A Minibinder for a Gamma-Glutamylcyclotransferase Family Protein

Our target is a gamma-glutamylcyclotransferase family protein from Pseudomonadota, possibly just one domain of it: MSHLIFVYGTLKQGFRNHHINHGERLPGVFHTVAALPLYVVGPNHLPWLVNAPGQGEPVAGELYRVDDAGLARMDELEQIERPDWYRRQPLQVRGEDGRVWDCEVYFGAASRLQLDPVHLGPLPAYTQAHAALRERALAAG

We start from this 93-residue minibinder: SGLTEPEEAERVIRAFRRAFPRVLRKAQRDMNDGVLEEFLSVVGALGLFIEKLRRKGDPESLARAERFQAEKNRAKEQFDAVRAAHGYPTDRE

Predicted complex (target, then binder):
Amino acid sequence: MSHLIFVYGTLKQGFRNHHINHGERLPGVFHTVAALPLYVVGPNHLPWLVNAPGQGEPVAGELYRVDDAGLARMDELEQIERPDWYRRQPLQVRGEDGRVWDCEVYFGAASRLQLDPVHLGPLPAYTQAHAALRERALAAG
Amino acid sequence: SGLTEPEEAERVIRAFRRAFPRVLRKAQRDMNDGVLEEFLSVVGALGLFIEKLRRKGDPESLARAERFQAEKNRAKEQFDAVRAAHGYPTDRE
Repeated sequence: MSHLIFVYGTLKQGFRNHHINHGERLPGVFHTVAALPLYVVGPNHLPWLVNAPGQGEPVAGELYRVDDAGLARMDELEQIERPDWYRRQPLQVRGEDGRVWDCEVYFGAASRLQLDPVHLGPLPAYTQAHAALRERALAAG
Repeated sequence: SGLTEPEEAERVIRAFRRAFPRVLRKAQRDMNDGVLEEFLSVVGALGLFIEKLRRKGDPESLARAERFQAEKNRAKEQFDAVRAAHGYPTDRE
């Protein structure tokens, strides 16, 4: 029925894939409760948050409430059926008021770090500057 | 709804078989972000029903899930070929 999804990459407001989202944004910036490593990986410079608590730092992102159809679109966008790729998993995030929320996030498989180049990371956030590098990479090839 | 599960499954797969060729033709003419969103919505709807069948878990539901999954996979392969032909990234997520 209703799902809470933490997004940290191209699904964020102002980023390329935000139009897929269709969710209701909860106000403010959220951070992962655990320190987690966020990388930029592969030929397409994908944002890659790895489920390795205690590595990296708290990662900034946005929290959305989506319905079943929105969740299904996101799952297909993130290709969650692909081996060594994104998977939707539980996460705790903290809002600006200190409240902790149980939600889900698309973690990238740790195995991808051995299969693809790691360009950047660990990062505290995926920014517009990082997205610009991705757009140049996509245009080149 | 008031449909039996086999009737609901038939309705779902018929809707998919109507919608996907339309999206594929749009992609062949002009591959863009809007067409990608339509594709993701069409395959996502089938995916929701596949997950419903898998959660039910009886042998008949699991067999139907596998057949529907195969159709979904073929559609994704066809769509990805059109994306590639237009230079529209297949690893853009």

The site on the target combines a hydrophobic patch at Ile20 and Leu77, the acidic Glu76, Glu78 and Glu81, and a polar stretch that includes Arg16, Asn17, His19 and His22. The binder lays its second helix across this surface, offers lysines from its third helix, and reaches in with its C-terminal tail. All the structures and binding effects we will see are computed, not measured. Mutations are always in the binder, and each design is compared with the parent sequence, meaning the best one so far.

We begin with G47A, R92Y and E93Q. Gly47, in the second helix, has no steady contact, while Arg92 and Glu93, in the tail, only graze the target. Predicted affinity improves, and all three mutations are carried forward. Tyr92 packs on target Leu77, and Gln93 hydrogen-bonds to target Thr10 and rests against Pro47, Glu78 and Tyr86. Ala47 merely brushes target Glu76. The tail probably explains the gain, since a ring suits a leucine and a neutral amide can sit beside a glutamate, but no mutation is tested alone.

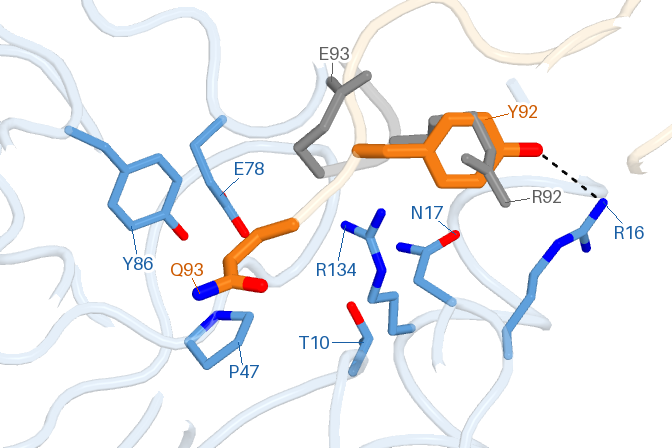
E93Q and R92Y with target residues including Thr10, Glu78 and Tyr86, with old side chains in gray, new ones in orange and the target in blue. Dashes in these pictures mark polar contacts in a single prediction; the description keeps to bonds found in a majority of the models.

Next come E37H and K72N. Glu37, in the second helix, packs on target His19 and Ile20 and hydrogen-bonds to His22. Lys72, in the third, forms salt bridges with target Glu76 and Glu81. Computed affinity goes down. His37 keeps the bond to target His22 and adds one to Arg73, but Asn72 finds no steady partner, and binder Gln69 lets go of target Glu81. Losing a long, positive side chain beside those acids is the likelier cause.

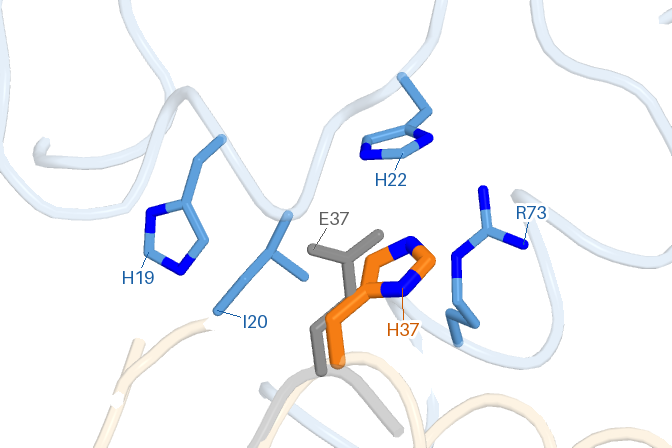
E37H with target His19, Ile20, His22 and Arg73.

Now E37H is paired with G44N. Glu37 has the contacts we just saw, and Gly44, further along the helix, lightly touches target Ala72 and Glu76. This mutant should bind far less avidly than the parent sequence. No reliable pose emerges, so we have no new contacts to read, though we may suspect that asparagine lacks room where glycine sat.

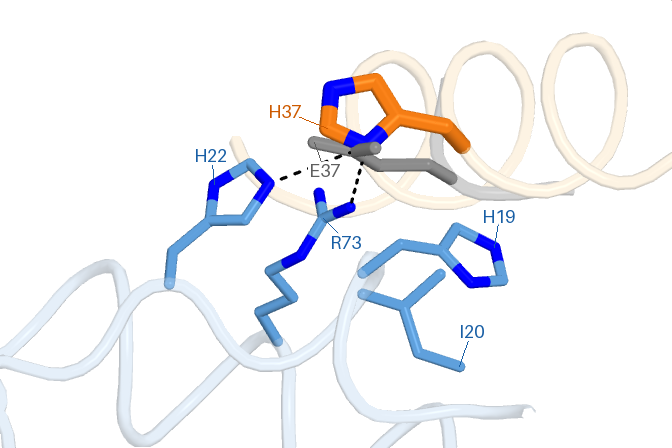
E37H alongside target His19, Ile20, His22 and Arg73.

We turn to P21A and D33Q. Pro21, in the first helix, makes no steady contact, while Asp33, in the second, forms a salt bridge with target Arg16 and touches His19. Once these mutations are introduced, the modelled interaction strengthens, and both join the parent sequence. Gln33 trades the salt bridge for a hydrogen bond to target Asn17, and in the tail Asp91 gains a salt bridge with target Arg134. The longer amide may fit this polar stretch better, although Ala21 could also help by steadying its helix.

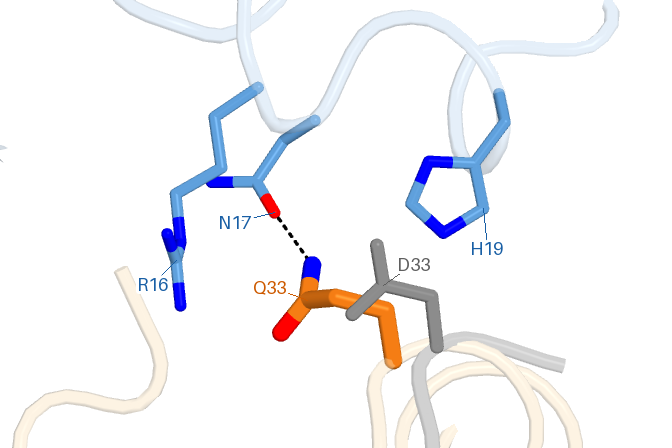
D33Q with target Arg16, Asn17 and His19.

Consider E5D and G44A. Glu5, in the first helix, has no steady contact, and Gly44 skims target Ala72 and Glu76. The probable result is a large impairment. Asp5 stays out of contact, while Ala44 packs on target Ala72 and Arg73. Elsewhere, binder Gln33 loses target Asn17 and binder Asp91 loses target Arg134. Even a methyl group may be enough to shift the helix, so a new contact is not necessarily a gain.

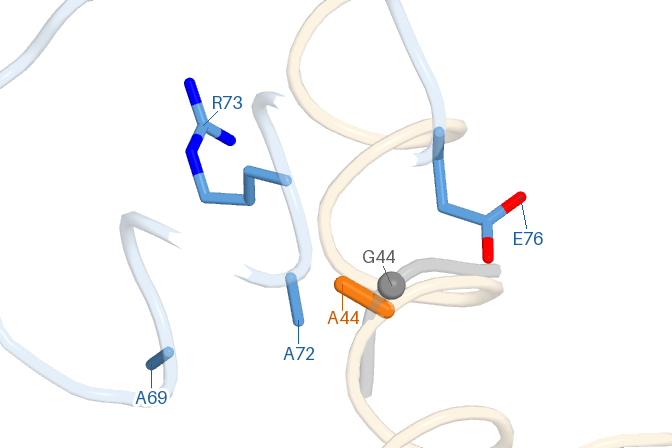
G44A with target Ala69, Ala72, Arg73 and Glu76.

The next design makes E37Q and K76S. Glu37 bonds to target His22 and packs on His19 and Ile20, and Lys76, in the third helix, pairs with target Glu76 and Glu81. Predicted affinity worsens sharply. Gln37 retains the hydrogen bond but leaves target Ile20, and Ser76 hardly reaches the target. Serine is plausibly too short and too neutral for this acidic region, though either mutation could contribute.

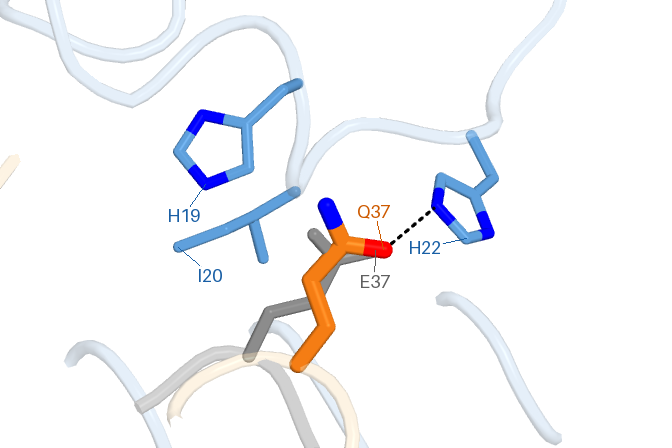
E37Q with target His19, Ile20 and His22.

Here we have E37D and A47E, shortening that same glutamate and replacing the alanine that brushes target Glu76. Computed affinity is down by a wide margin. Asp37 still bonds to target His22 and even forms a salt bridge with Arg73. Glu47, however, puts a negative charge near target Glu76 and Glu81, and binder Gln69 and Lys76 both lose Glu81. Repulsion is the natural reading.

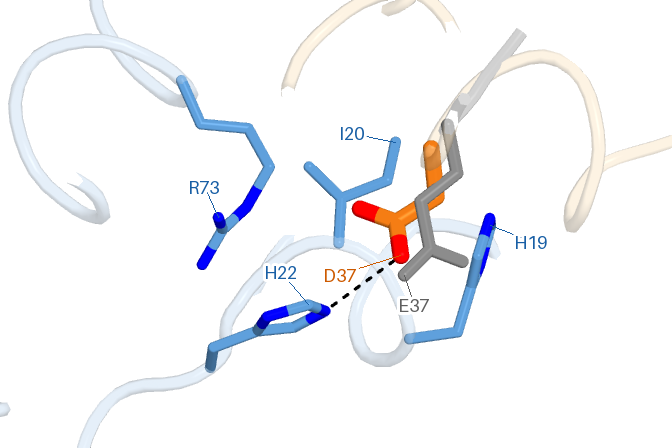
E37D with target His19, Ile20, His22 and Arg73.

Now take Q33Y, L40W and Y92T. Gln33 bonds to target Asn17 and packs on His19. Leu40, in the middle of the second helix, covers target Ile20, Glu76 and Leu77, and Tyr92 lies on target Leu77 and Gln79. We expect this mutant to bind much less avidly than the parent sequence. Tyr33 keeps the bond to Asn17 and Trp40 keeps the leucine's partners, but Thr92 only grazes Gln79, and binder Gln93 loses target Thr10. Removing the tail's ring may loosen it, though the added bulk on the helix could also matter.

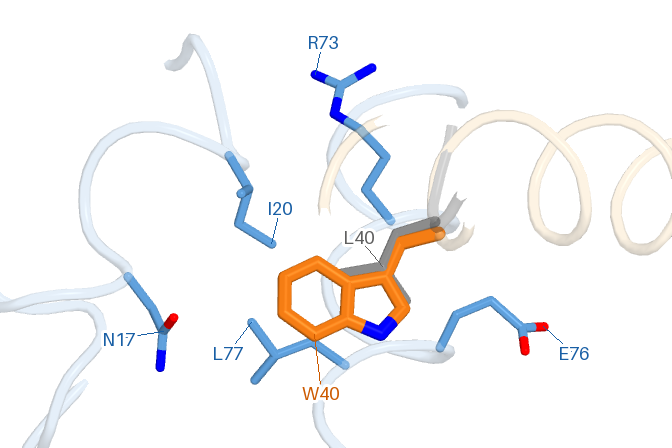
L40W with target Ile20, Glu76, Leu77 and their neighbours.

Y92F and Q93E both alter the tail. Tyr92 packs on target Leu77 and Gln79, and Gln93 hydrogen-bonds to target Thr10 and Glu78. With these mutations in place, the modelled interaction weakens. Phe92 keeps Gln79 but leaves Leu77, while Glu93 loses those hydrogen bonds and sets its charge beside Glu78. An amide can donate a hydrogen bond to that acid, whereas a carboxylate repels it, which probably explains some of the loss.

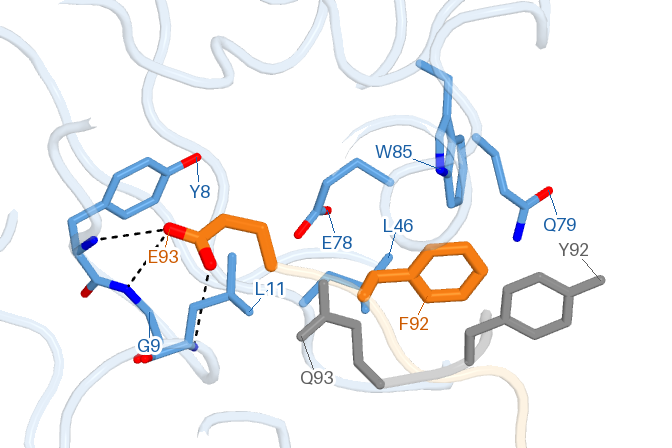
Q93E and Y92F, with the old binder laid onto the new pose, and target residues including Leu46, Glu78 and Gln79.

Then we have L48R and Y92T. Leu48, in the second helix, packs on target Asp68, Ala69 and Ala72, and Tyr92 again starts on target Leu77 and Gln79. A large impairment is probable. Arg48 still touches Asp68 and Ala72 but forms no salt bridge, and Thr92 brushes many residues without settling on any. Both designs with Thr92 fare badly, suggesting a need for the ring, although neither isolates it.

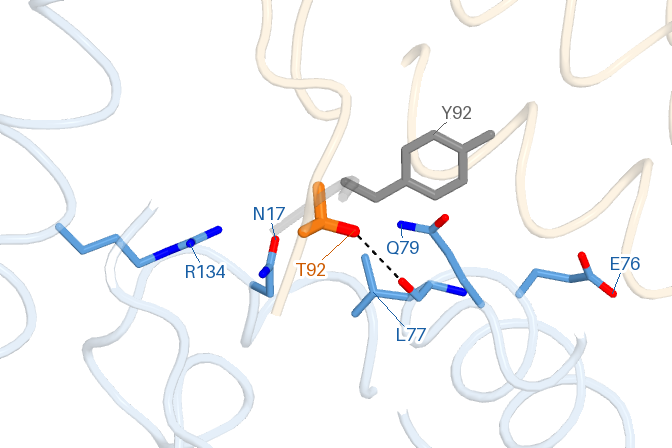
Y92T with target Asn17, Glu76, Leu77, Gln79 and Arg134.

Our next mutations are G34T in the second helix and R83Y in the third, where neither old residue has a steady target contact. Predicted affinity improves, and both are kept in the parent sequence. Thr34 still has no steady contact, and Tyr83 just grazes target Arg16. Elsewhere, binder Gln33 gains hydrogen bonds to Arg16 and binder Leu36 packs on target Ile20, while binder Lys76 gives up its salt bridges. The benefit looks indirect, perhaps a reseating of the second helix, and it suggests that those particular bridges are dispensable.

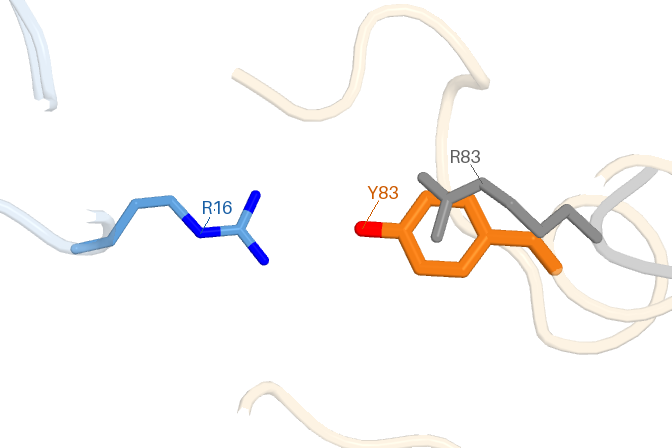
R83Y with target Arg16.

We move to K72H and P89I. Lys72 bridges target Glu76 and Glu81, and Pro89, in the tail, packs on target Leu138. Computed affinity drops steeply. His72 manages only a hydrogen bond to Glu76, binder Gln69 loses Glu81, and Ile89 lies on target Pro43 and Asn44 instead. Like asparagine, histidine lacks lysine's reach and dependable charge, and losing the proline may also relax the tail.

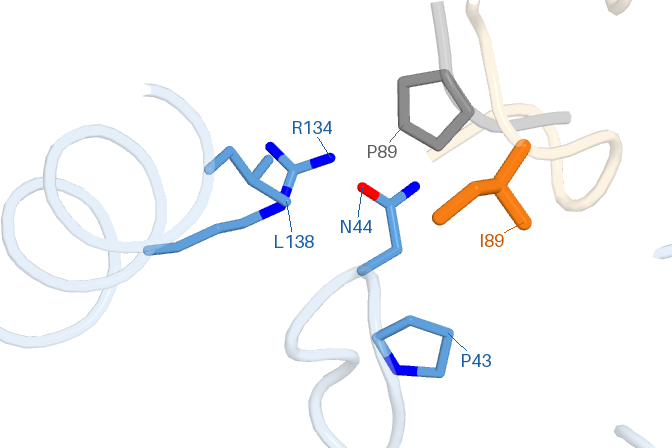
P89I with target Pro43, Asn44, Arg134 and Leu138.

G44L and K72H replace the glycine lying near target Ala72 and the lysine paired with target Glu76 and Glu81. The mutant should bind far less avidly than the parent sequence. The complex cannot be placed with confidence, so contacts tell us nothing. Crowding at position 44 and lost charge at 72 would both fit what we have seen.

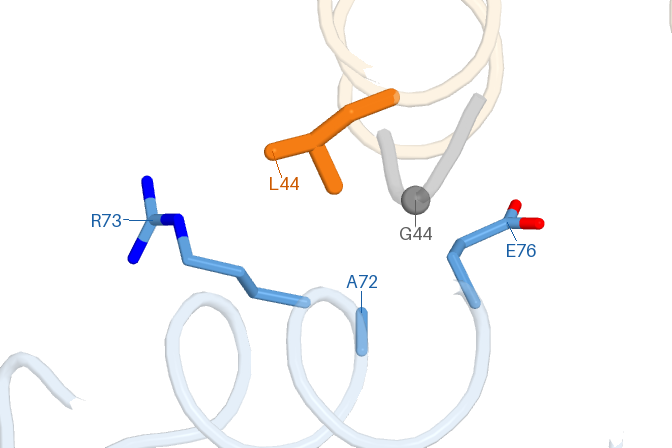
G44L with target Ala72, Arg73 and Glu76.

Now look at L36F and E37A, neighbours in the second helix. Both old residues pack on target Ile20, and Glu37 also bonds to target His22. Once they are mutated, the modelled interaction persists essentially unaltered, and we keep the parent sequence. Phe36 extends to target Leu77, Ala37 makes only glancing contact, and binder Gln33 loses its bonds to target Arg16 and Asn17. Extra packing may offset the lost polar contacts. In this setting, at least, Glu37 appears replaceable.

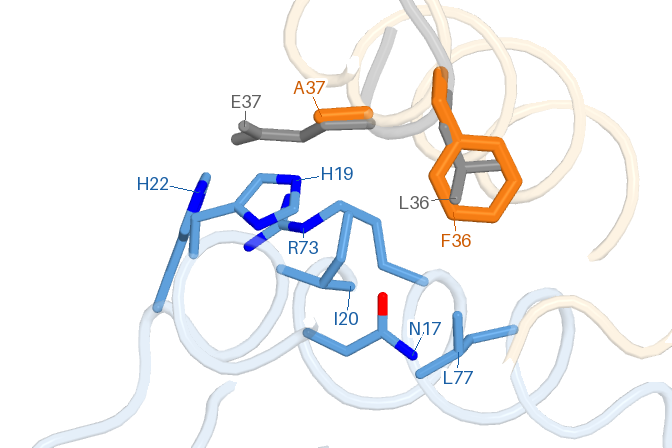
E37A and L36F with target residues including Ile20, His22 and Leu77.

G2E and E5D sit near the binder's N-terminus, where neither old residue steadily touches the target. This is probably a wash, and the parent sequence stands. The new residues make no steady contact either. That Asp5 seems harmless here points to G44A as the cause of the earlier loss.

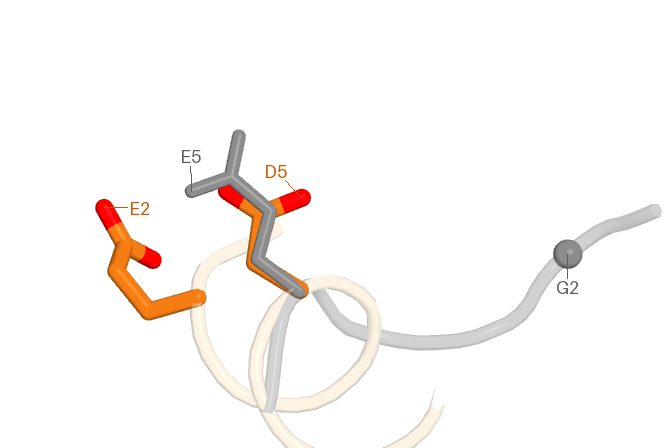
G2E and E5D, with the old binder laid onto the new pose and no target residue close enough to draw.

Another design combines E37R, G44P and D91Y. Glu37 holds target Ile20 and His22, and Gly44 skims target Ala72 and Glu76. Asp91 bonds to target Asn44 and Gln79, packs on Leu46 and Trp85, and forms a salt bridge with Arg134. Predicted affinity worsens greatly. Arg37 touches only target His19, Pro44 presses on target Arg73, and Tyr91 loses the aspartate's whole network. Proline may also distort the helix, so there are several plausible causes.

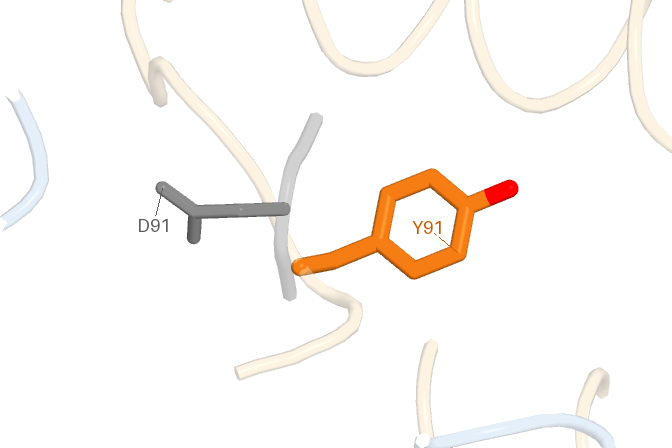
D91Y, with the old binder laid onto the new pose and no target residue close enough to draw.

We come to Q33N and L40G. Gln33 hydrogen-bonds to target Arg16 and Asn17, and Leu40 covers target Ile20, Glu76 and Leu77. Computed affinity is far down. Asn33 packs on target His19 but makes none of those bonds, and Gly40 scarcely touches the patch. The shorter amide probably cannot reach, while glycine likely leaves a gap and a less stable helix.

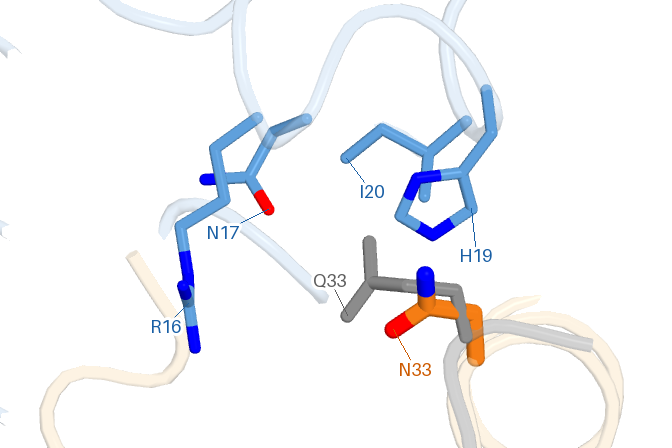
Q33N with target Arg16, Asn17, His19 and Ile20.

The best design overall carries P21A, D33Q, G34T, G47A, R83Y, R92Y and E93Q. It has a confidently modelled interface and is predicted to bind far better than the start: SGLTEPEEAERVIRAFRRAFARVLRKAQRDMNQTVLEEFLSVVGALALFIEKLRRKGDPESLARAERFQAEKNRAKEQFDAVYAAHGYPTDYQ

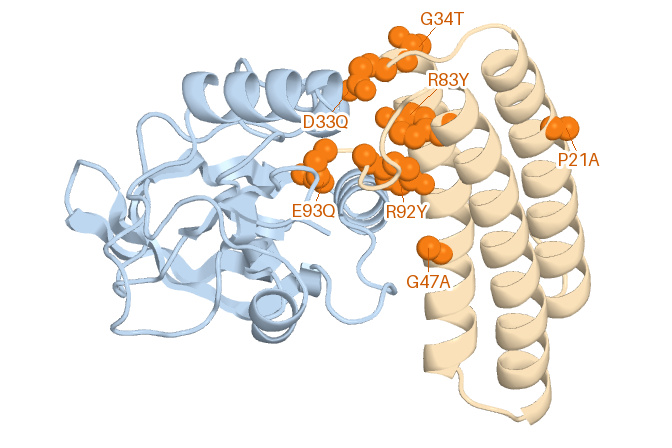
The whole final complex, with the target in pale blue, the binder in pale orange and the side chains that differ from the start as orange spheres.

So what does this target want? Remembering that the mutations came in groups, the predictions favor a second helix with hydrophobic side chains at binder positions 36 and 40 over target Ile20 and Leu77, leucine at 48 against target Ala72, and glutamine at 33 reaching target Arg16 and Asn17. Position 44 is best left as glycine, since every design with a side chain there fares much worse. Glu37 bonds to target His22, but seems negotiable.

On the third helix, the predictions favor lysine at 72 facing target Glu76 and Glu81, supported by Gln69 and Lys76. In the tail, they favor proline at 89, aspartate at 91 for target Arg134, tyrosine at 92 on target Leu77 and Gln79, and a neutral amide at 93 for target Thr10 and Glu78. What they would have us avoid is negative charge at binder positions 47 and 93, short side chains at 40, 72 and 92, and any added bulk at 44.